The target is an HMA domain-containing protein from Pseudomonadota: MTTSHVKVLIHVNDVLDEGTSRPLLTCLREVPGVTQVSFDPKQEHLIVVQYQPNTTSSKELLESVLKHGHQAQLIGL

The starting binder is a nanobody (VHH): QVQLVESGGGLAKPGGSLRLSCVATGTIYSINTMGWYRQAPGKDRELVAEITSGGSTKYADSVKGRFTISRDDAKNAVYLQMSDLKSEDTAVYYCNIREEVREGGWLTLTDYWGQGTRVTVSS

The two are predicted to dock like this:
Amino acid sequence: MTTSHVKVLIHVNDVLDEGTSRPLLTCLREVPGVTQVSFDPKQEHLIVVQYQPNTTSSKELLESVLKHGHQAQLIGL
Amino acid sequence: QVQLVESGGGLAKPGGSLRLSCVATGTIYSINTMGWYRQAPGKDRELVAEITSGGSTKYADSVKGRFTISRDDAKNAVYLQMSDLKSEDTAVYYCNIREEVREGGWLTLTDYWGQGTRVTVSS
């Protein structure tokens, strides 16, 4: 069984907590190819996204966050 | 690993009924939401119905009053009763289960999808 997944970190300029991160996690999980989204309240700017690179890209994930109304940047893992 | 097994699709006449079933196998820690989505040729996938662990439901406007979602937590199953079927209900129907896990301080949302079951309503 072979599954191709990669992870990317998205840095959001606003400070996030569990409540404010949920709309962003929901937005990202709805992108086709995203399999997992995660947030740690101790790292209040960072969202981790696991995705299938043959279906979507880190650029598309970032664009989804920007369209949701946040300033954000990709950073590597 | 979790697998979703869908059944109940097929061919129906307008005004007819079908019952879709979806059963999850494998290890699932905490199911938050179960649902059905559909995708017709040339269209984007759309939510049809979802049901939360607390029993709250949400339906697309186009199916309200005709479709009913239910879940059986003992079987990790979700069902869609479709009545008064119309040609515009023709689509591939996908089961979705959302798992929410808290581990090591992290909040993680994971989506599982079925392979899809085709529903065809011929006029």

The target site has a helical side, carrying Glu18, Arg22, Leu25, Arg29 and Glu30, and a strand running from Thr35 to Phe39, followed by a loop with Asp40 and Pro41. Residues are numbered sequentially along each chain, not by an antibody scheme. All structures and changes in binding described here are predictions, and none has been measured. The starting nanobody, our first lead, cannot be placed reliably on the target.

Problem: What does p.Leu107Val/p.Asp111Glu do in the binder's CDR3 loop?

Solution: Predicted affinity falls. One side chain gets shorter and the other longer, but neither design has a reliable pose, so contacts cannot explain the loss. The starting design stays.

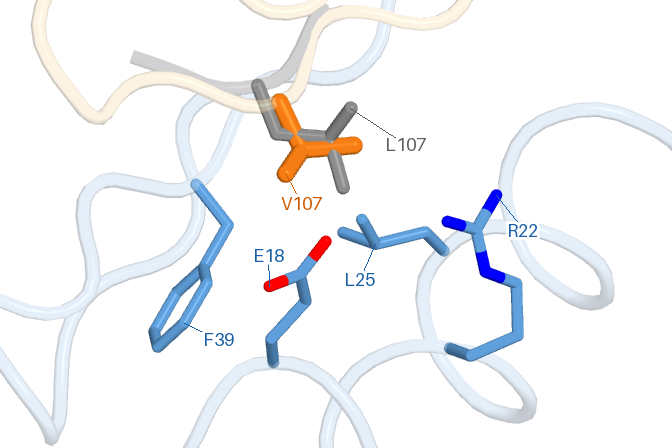
The p.Leu107Val mutation near target Glu18, Arg22, Leu25 and Phe39, with the old side chain gray, the new one orange and target residues blue. The close-ups each come from a single predicted structure, whose polar contacts are dashed; some don't hold up in repeat predictions, and the text doesn't count them.

Problem: How does p.Arg98Trp, also in CDR3, fare?

Solution: Predicted affinity is essentially unchanged. A large aromatic ring replaces a positive charge, yet the binder's placement remains uncertain. The mutation is not kept.

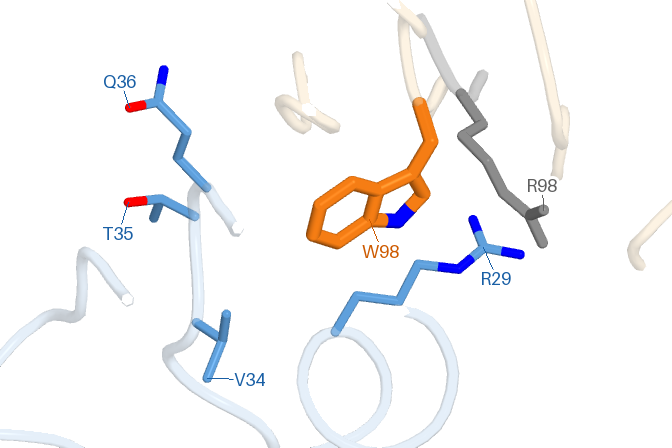
The p.Arg98Trp mutation near target Arg29, Val34, Thr35 and Gln36.

Problem: What happens with p.Trp106Gln/p.Asp111Tyr?

Solution: The calculation disfavors it. CDR3 loses a ring at one position and gains one in place of an acid at another, with no dependable pose to interpret. The current lead stands.

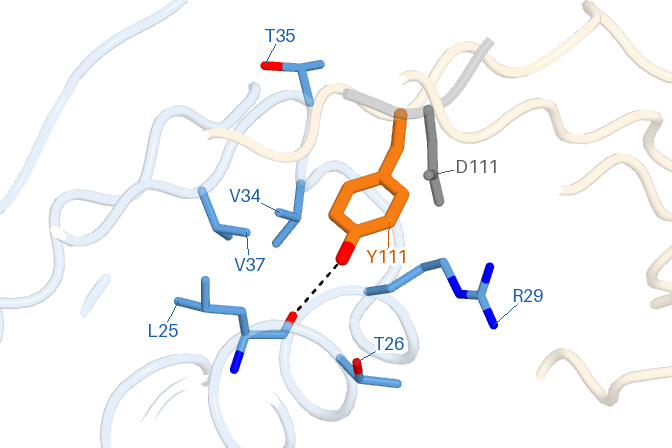
The p.Asp111Tyr mutation near target Arg29, Val34, Thr35 and Val37.

Problem: What if two CDR3 leucines become aromatic, in p.Leu107Tyr/p.Leu109Phe?

Solution: Predicted affinity falls. The added bulk produces no settled interface, and both leucines stay.

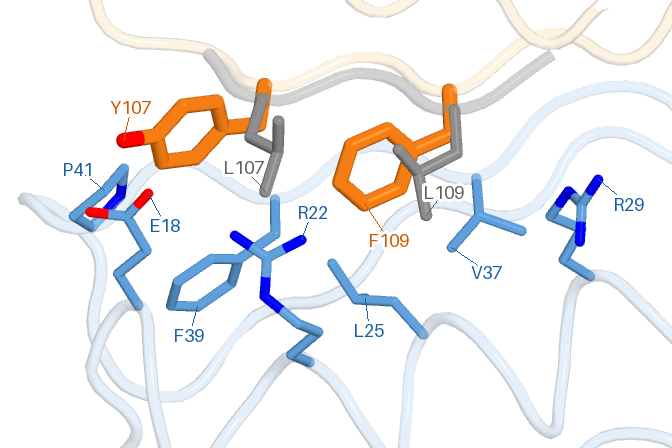
The p.Leu107Tyr/p.Leu109Phe mutations near target Arg22, Leu25, Val37 and Phe39.

Problem: How does p.Leu109Asn/p.Asp111His compare?

Solution: This pair is disfavored by the calculation and dropped. It trades a hydrophobic side chain for an amide and an acid for an imidazole, and the binding mode stays unresolved.

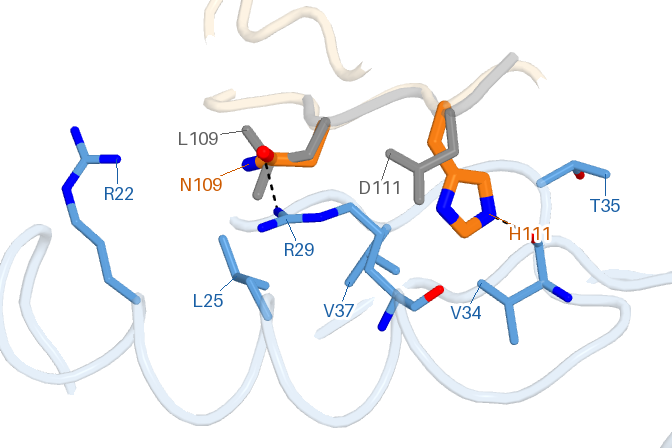
The p.Leu109Asn/p.Asp111His mutations near target Leu25, Arg29, Thr35 and Val37.

Problem: What is the effect of p.Glu100Met/p.Leu107Phe?

Solution: Predicted affinity falls, so the current lead is unchanged. CDR3 becomes more hydrophobic, but there are still no trustworthy contacts from which to read a cause.

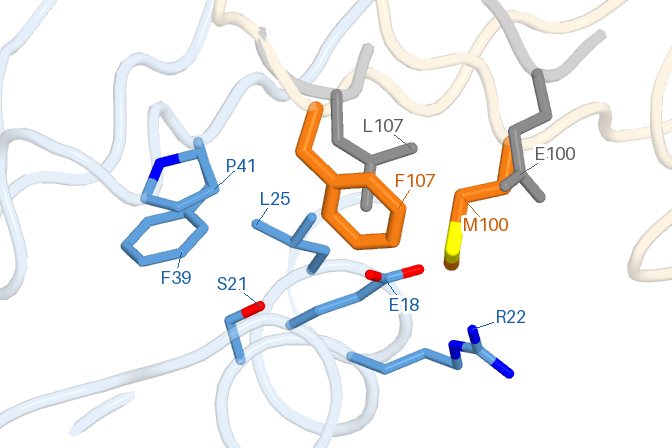
The p.Glu100Met/p.Leu107Phe mutations near target Glu18, Arg22, Leu25 and Phe39.

Problem: What does p.Thr108Val/p.Asp111Ser do to CDR3?

Solution: Predicted affinity rises, and a credible pose appears. Binder Val108 rests against target Gln36 and Ser38. Binder Ser111 touches target Arg29 and makes a backbone-to-backbone hydrogen bond with target Thr35.

Valine suits extended backbones, so it may help CDR3 lie alongside the target's strand. Serine is smaller than any other residue tried at 111 and may fit more easily. Neither mutation is tested alone, and both enter the current lead.

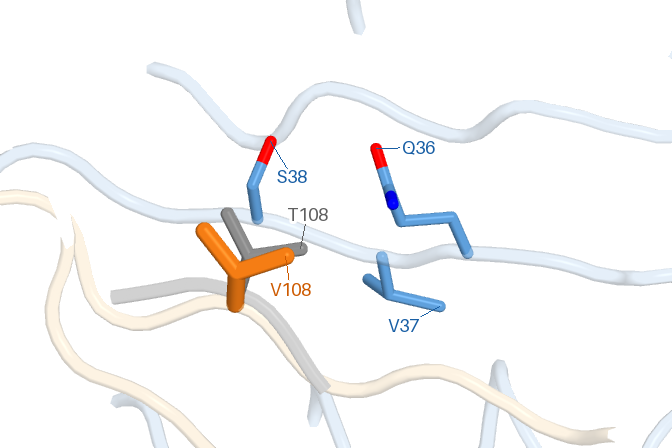
The p.Thr108Val mutation near target Gln36, Val37 and Ser38.

Problem: How does p.Arg98Trp fare in this background?

Solution: Predicted affinity rises sharply. Binder Arg98 sat against target Arg29, putting two positive charges close together. Trp98 removes that pairing and lies across target Arg29, Val34 and Thr35. Relief of repulsion and a broader packing surface probably both help.

Elsewhere, binder Asn32 and Thr33 gain hydrogen bonds to target Arg29, and binder Trp106 gains one to target Asp40. Binder Glu99 and Ser111 let go of target Arg29, and binder Leu109 leaves target Leu25. The same mutation was neutral in the starting design, which suggests that it pays off only once CDR3 is seated. Trp98 is carried forward.

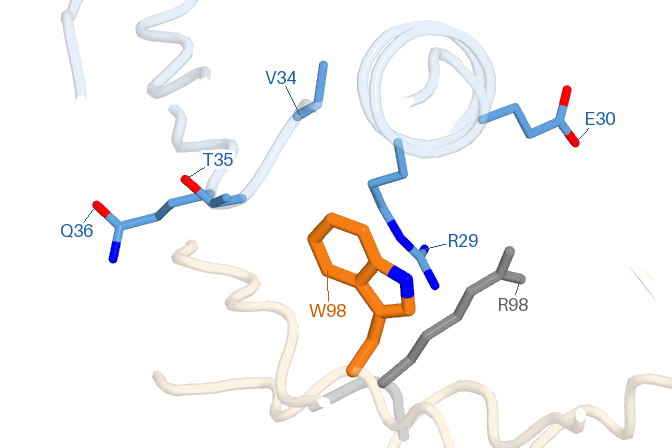
The p.Arg98Trp mutation near target Arg29, Glu30, Val34 and Thr35.

Problem: What follows from p.Trp98Asp/p.Ser111His?

Solution: The calculation strongly disfavors it, and the pose becomes unreliable. An aspartate might seem a natural partner for target Arg29, but it cannot cover the surface that binder Trp98 did. Histidine may also crowd the spot where binder Ser111 met target Thr35. Either could be responsible, and neither is kept.

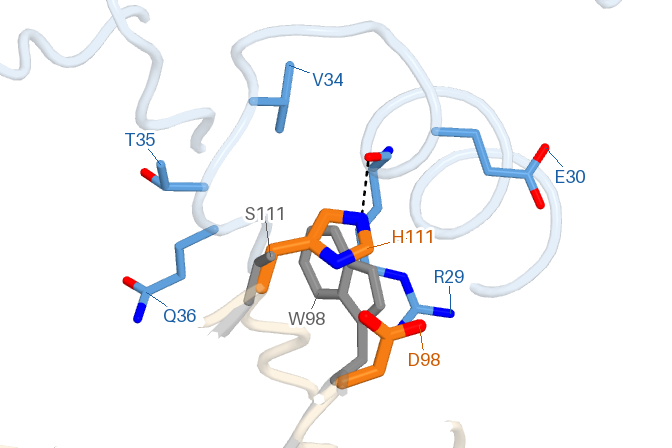
The p.Trp98Asp/p.Ser111His mutations near target Arg29, Val34, Thr35 and Gln36.

Problem: What does a smaller CDR3 ring, p.Trp106His, do?

Solution: Predicted affinity rises. Binder Trp106 lay against target Ser38, Phe39 and Asp40 and hydrogen-bonded to Asp40. His106 keeps only the packing with Phe39 and Asp40, while binder Leu109 shifts from target Arg29 to Leu25. The contacts do not clearly explain the gain. His106 joins the current lead.

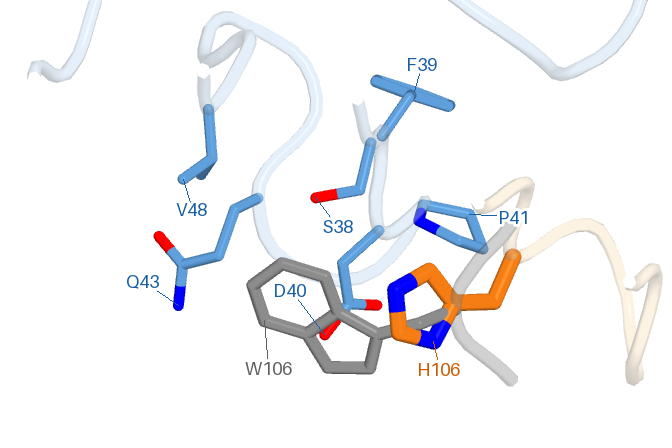
The p.Trp106His mutation near target Ser38, Phe39, Asp40 and Pro41.

Problem: What comes of p.Tyr29Ser/p.Thr33Phe in CDR1?

Solution: The calculation favors it. Binder position 29 has no lasting target contact as either tyrosine or serine. At binder position 33, a hydrogen bond to target Arg29 gives way to ring packing, a good chemical match for arginine's flat, charged end.

Salt bridges also appear in CDR2, from binder Glu50 to target Arg29 and from binder Lys58 to target Glu30, although binder Leu109 loses target Leu25. Phe33 is the likelier contributor, but it is not tested alone. Both mutations are carried forward.

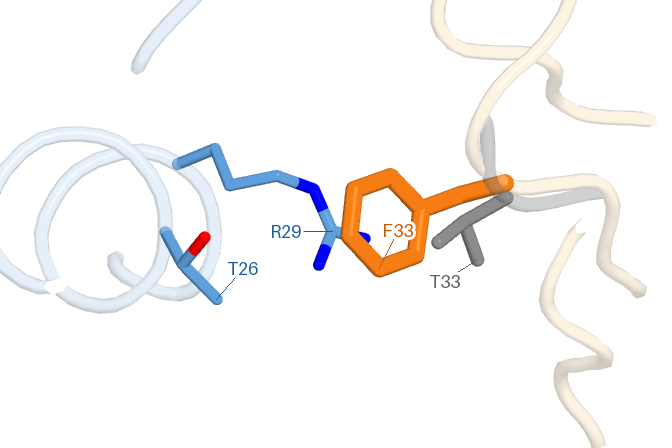
The p.Thr33Phe mutation near target Thr26 and Arg29.

Problem: What about p.Asn32Pro/p.His106Trp, spanning CDR1 and CDR3?

Solution: Predicted affinity holds about level. Binder Asn32 only grazed target Arg22, and Pro32 has no stable contact. Binder Trp106 adds packing against target Ser38 and Val48 and a hydrogen bond to target Asp40. Meanwhile, binder Arg102 and Leu107 stop packing against target Glu18, so gains and losses may cancel. The current lead stays.

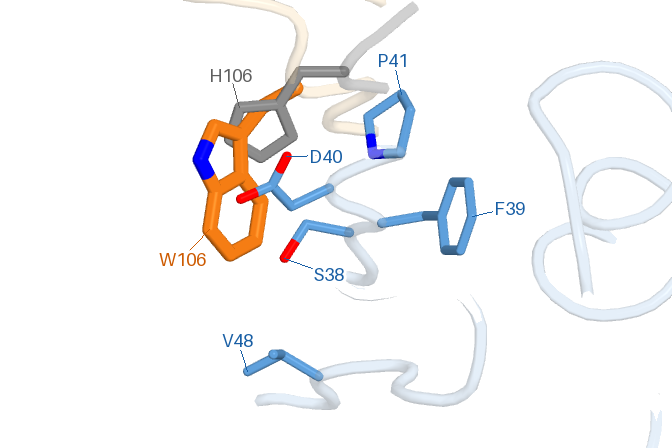
The p.His106Trp mutation near target Ser38, Phe39, Asp40 and Val48.

Problem: How does p.His106Trp/p.Thr110Gln compare?

Solution: The calculation shows no real preference. Binder Gln110 preserves threonine's hydrogen bond to target Gln36, leans against that residue and also bonds to the backbone of target Thr35. Binder Trp106 again reaches target Ser38 and Val48, and binder Arg102 and Leu107 again lose their packing with target Glu18. The repeat suggests that the larger ring draws the loop away from the helix. Neither mutation is adopted.

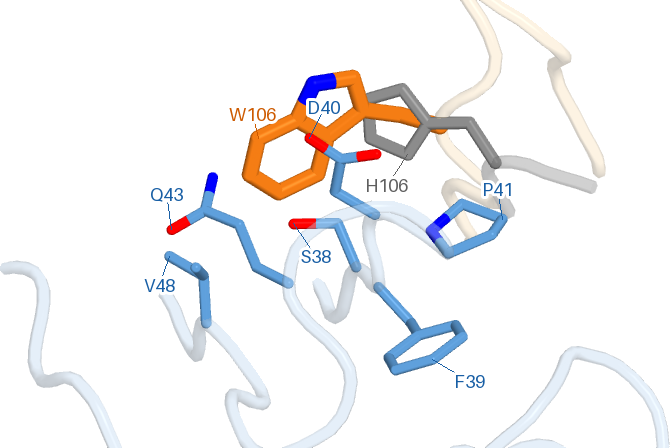
The p.His106Trp mutation near target Ser38, Phe39, Asp40 and Val48.

Problem: What is the result of p.Trp98Thr/p.Arg102Lys in CDR3?

Solution: Predicted affinity falls steeply. Binder Lys102 behaves like the arginine, packing and forming a salt bridge with target Glu18 while sitting near the positive target Arg22. Binder Thr98 touches and hydrogen-bonds to target Arg29, but no longer reaches target Val34 or Thr35.

Binder Leu107 loses target Glu18, and new contacts from binder Arg45, Asn96 and Leu109 to target Pro32, Arg29 and Leu25, respectively, do not compensate. The missing tryptophan is the probable cause, though the pair cannot prove it. The current lead is retained.

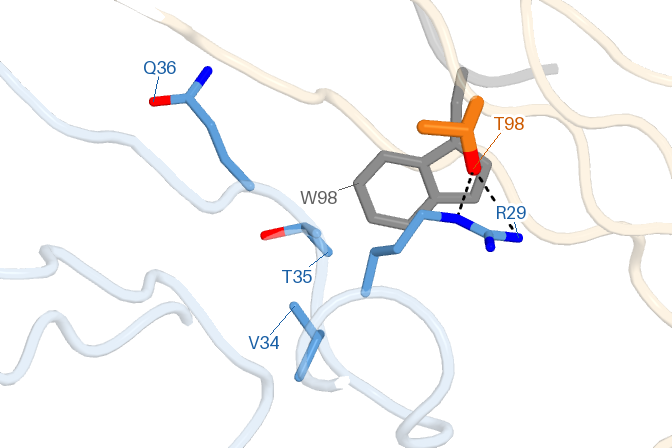
The p.Trp98Thr mutation near target Arg29, Val34, Thr35 and Gln36.

Problem: What does p.Glu50Val/p.Leu107Phe do across CDR2 and CDR3?

Solution: It is heavily disfavored by the calculation, and the binder can no longer be placed with confidence. Valine cannot make binder Glu50's salt bridge to target Arg29. Binder Leu107 nestled against target Glu18, Arg22 and Leu25, with a backbone hydrogen bond to target Phe39, and a rigid ring may fit there less well. The variant is dropped.

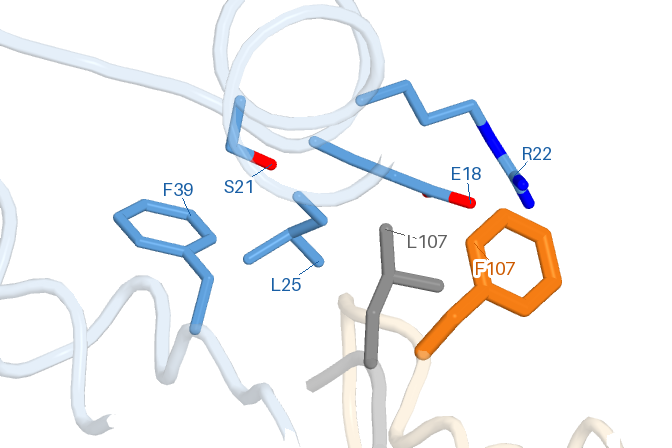
The p.Leu107Phe mutation, with the variant laid onto the earlier design's pose, near target Glu18, Arg22, Leu25 and Phe39.

Problem: How does p.Phe33Leu/p.Arg102Val, in CDR1 and CDR3, fare?

Solution: Predicted affinity falls. Binder Leu33 still touches target Arg29, but both CDR2 salt bridges vanish, fitting the idea that Phe33 supports them. Binder Val102 loses the salt bridge to target Glu18 and only brushes that residue and target Arg22. Binder Leu107 also loses target Glu18.

Binder Asn32 gains a hydrogen bond to target Arg29 and binder Leu109 regains target Leu25, but the lost charge pairs plausibly matter more. The current lead stays.

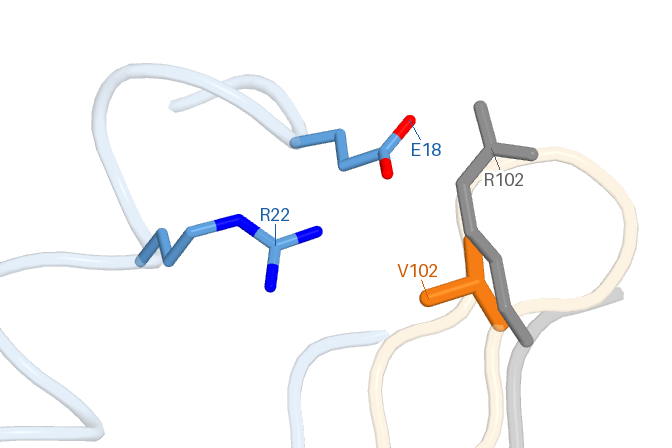
The p.Arg102Val mutation near target Glu18 and Arg22.

Problem: What happens in CDR3 with p.Gly104Leu/p.Leu107Phe?

Solution: The calculation disfavors it, and it is not kept. Binder Leu104 skims target Pro41 just as glycine did, and may cost the loop useful flexibility. Binder Phe107 keeps the backbone bond to target Phe39 and the packing with target Arg22 and Leu25, but loses target Glu18. Because the pose survives Phe107 here, p.Glu50Val probably contributed to its loss in the earlier pair.

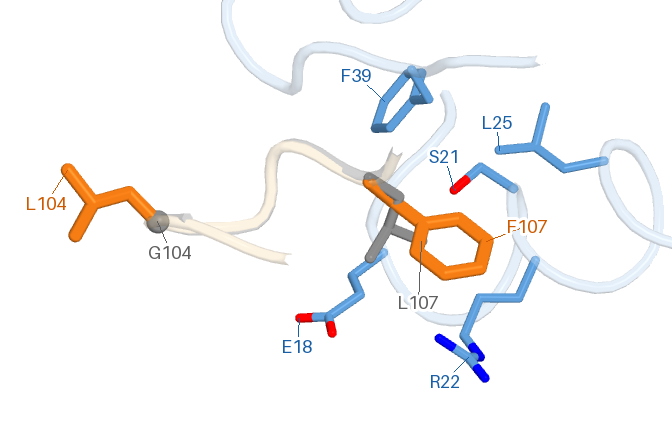
The p.Gly104Leu/p.Leu107Phe mutations near target Glu18, Arg22, Leu25 and Phe39.

The best design carries p.Tyr29Ser/p.Thr33Phe/p.Arg98Trp/p.Trp106His/p.Thr108Val/p.Asp111Ser. Its interface is confidently modelled, and its predicted affinity is far above that of the start.

Its sequence is: QVQLVESGGGLAKPGGSLRLSCVATGTISSINFMGWYRQAPGKDRELVAEITSGGSTKYADSVKGRFTISRDDAKNAVYLQMSDLKSEDTAVYYCNIWEEVREGGHLVLTSYWGQGTRVTVSS

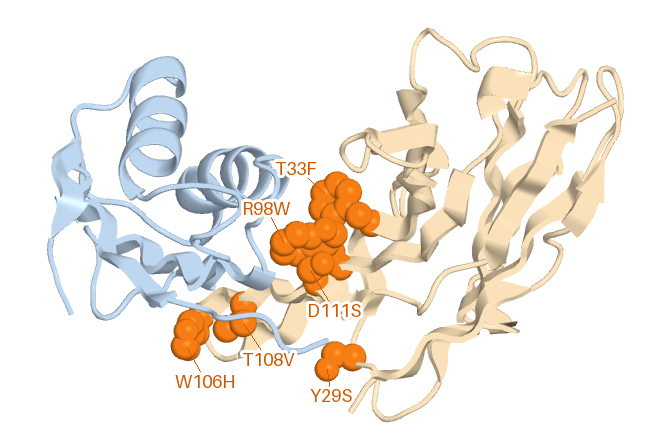
The whole final complex, with the target pale blue, the binder pale orange and the side chains that differ from the start as orange spheres.

The predictions favor a binder that lays CDR3 along the target's strand. Binder Leu107, Leu109 and Ser111 make backbone hydrogen bonds with target Phe39, Val37 and Thr35, respectively, while binder Val108 and Thr110 engage target Gln36. Leucine at 107 and a small residue at 111 appear to suit this arrangement, although both were only varied in pairs. Histidine is a modest preference at binder position 106, since tryptophan's extra contacts bring no predicted gain.

Around target Arg29, the predictions favor aromatic rings and an acid: binder Trp98, the best-supported single mutation, together with Phe33 and Glu50. Complementary charges complete the interface, with binder Lys58 facing target Glu30, binder Glu100 facing target Arg22, and binder Arg102 facing target Glu18.

The calculation argues against a positive charge at binder position 98. With less certainty, because the mutations came in pairs, it also argues against small residues at 98, aromatic rings at 107 or 111, and hydrophobic replacements for the charges at 50 and 102.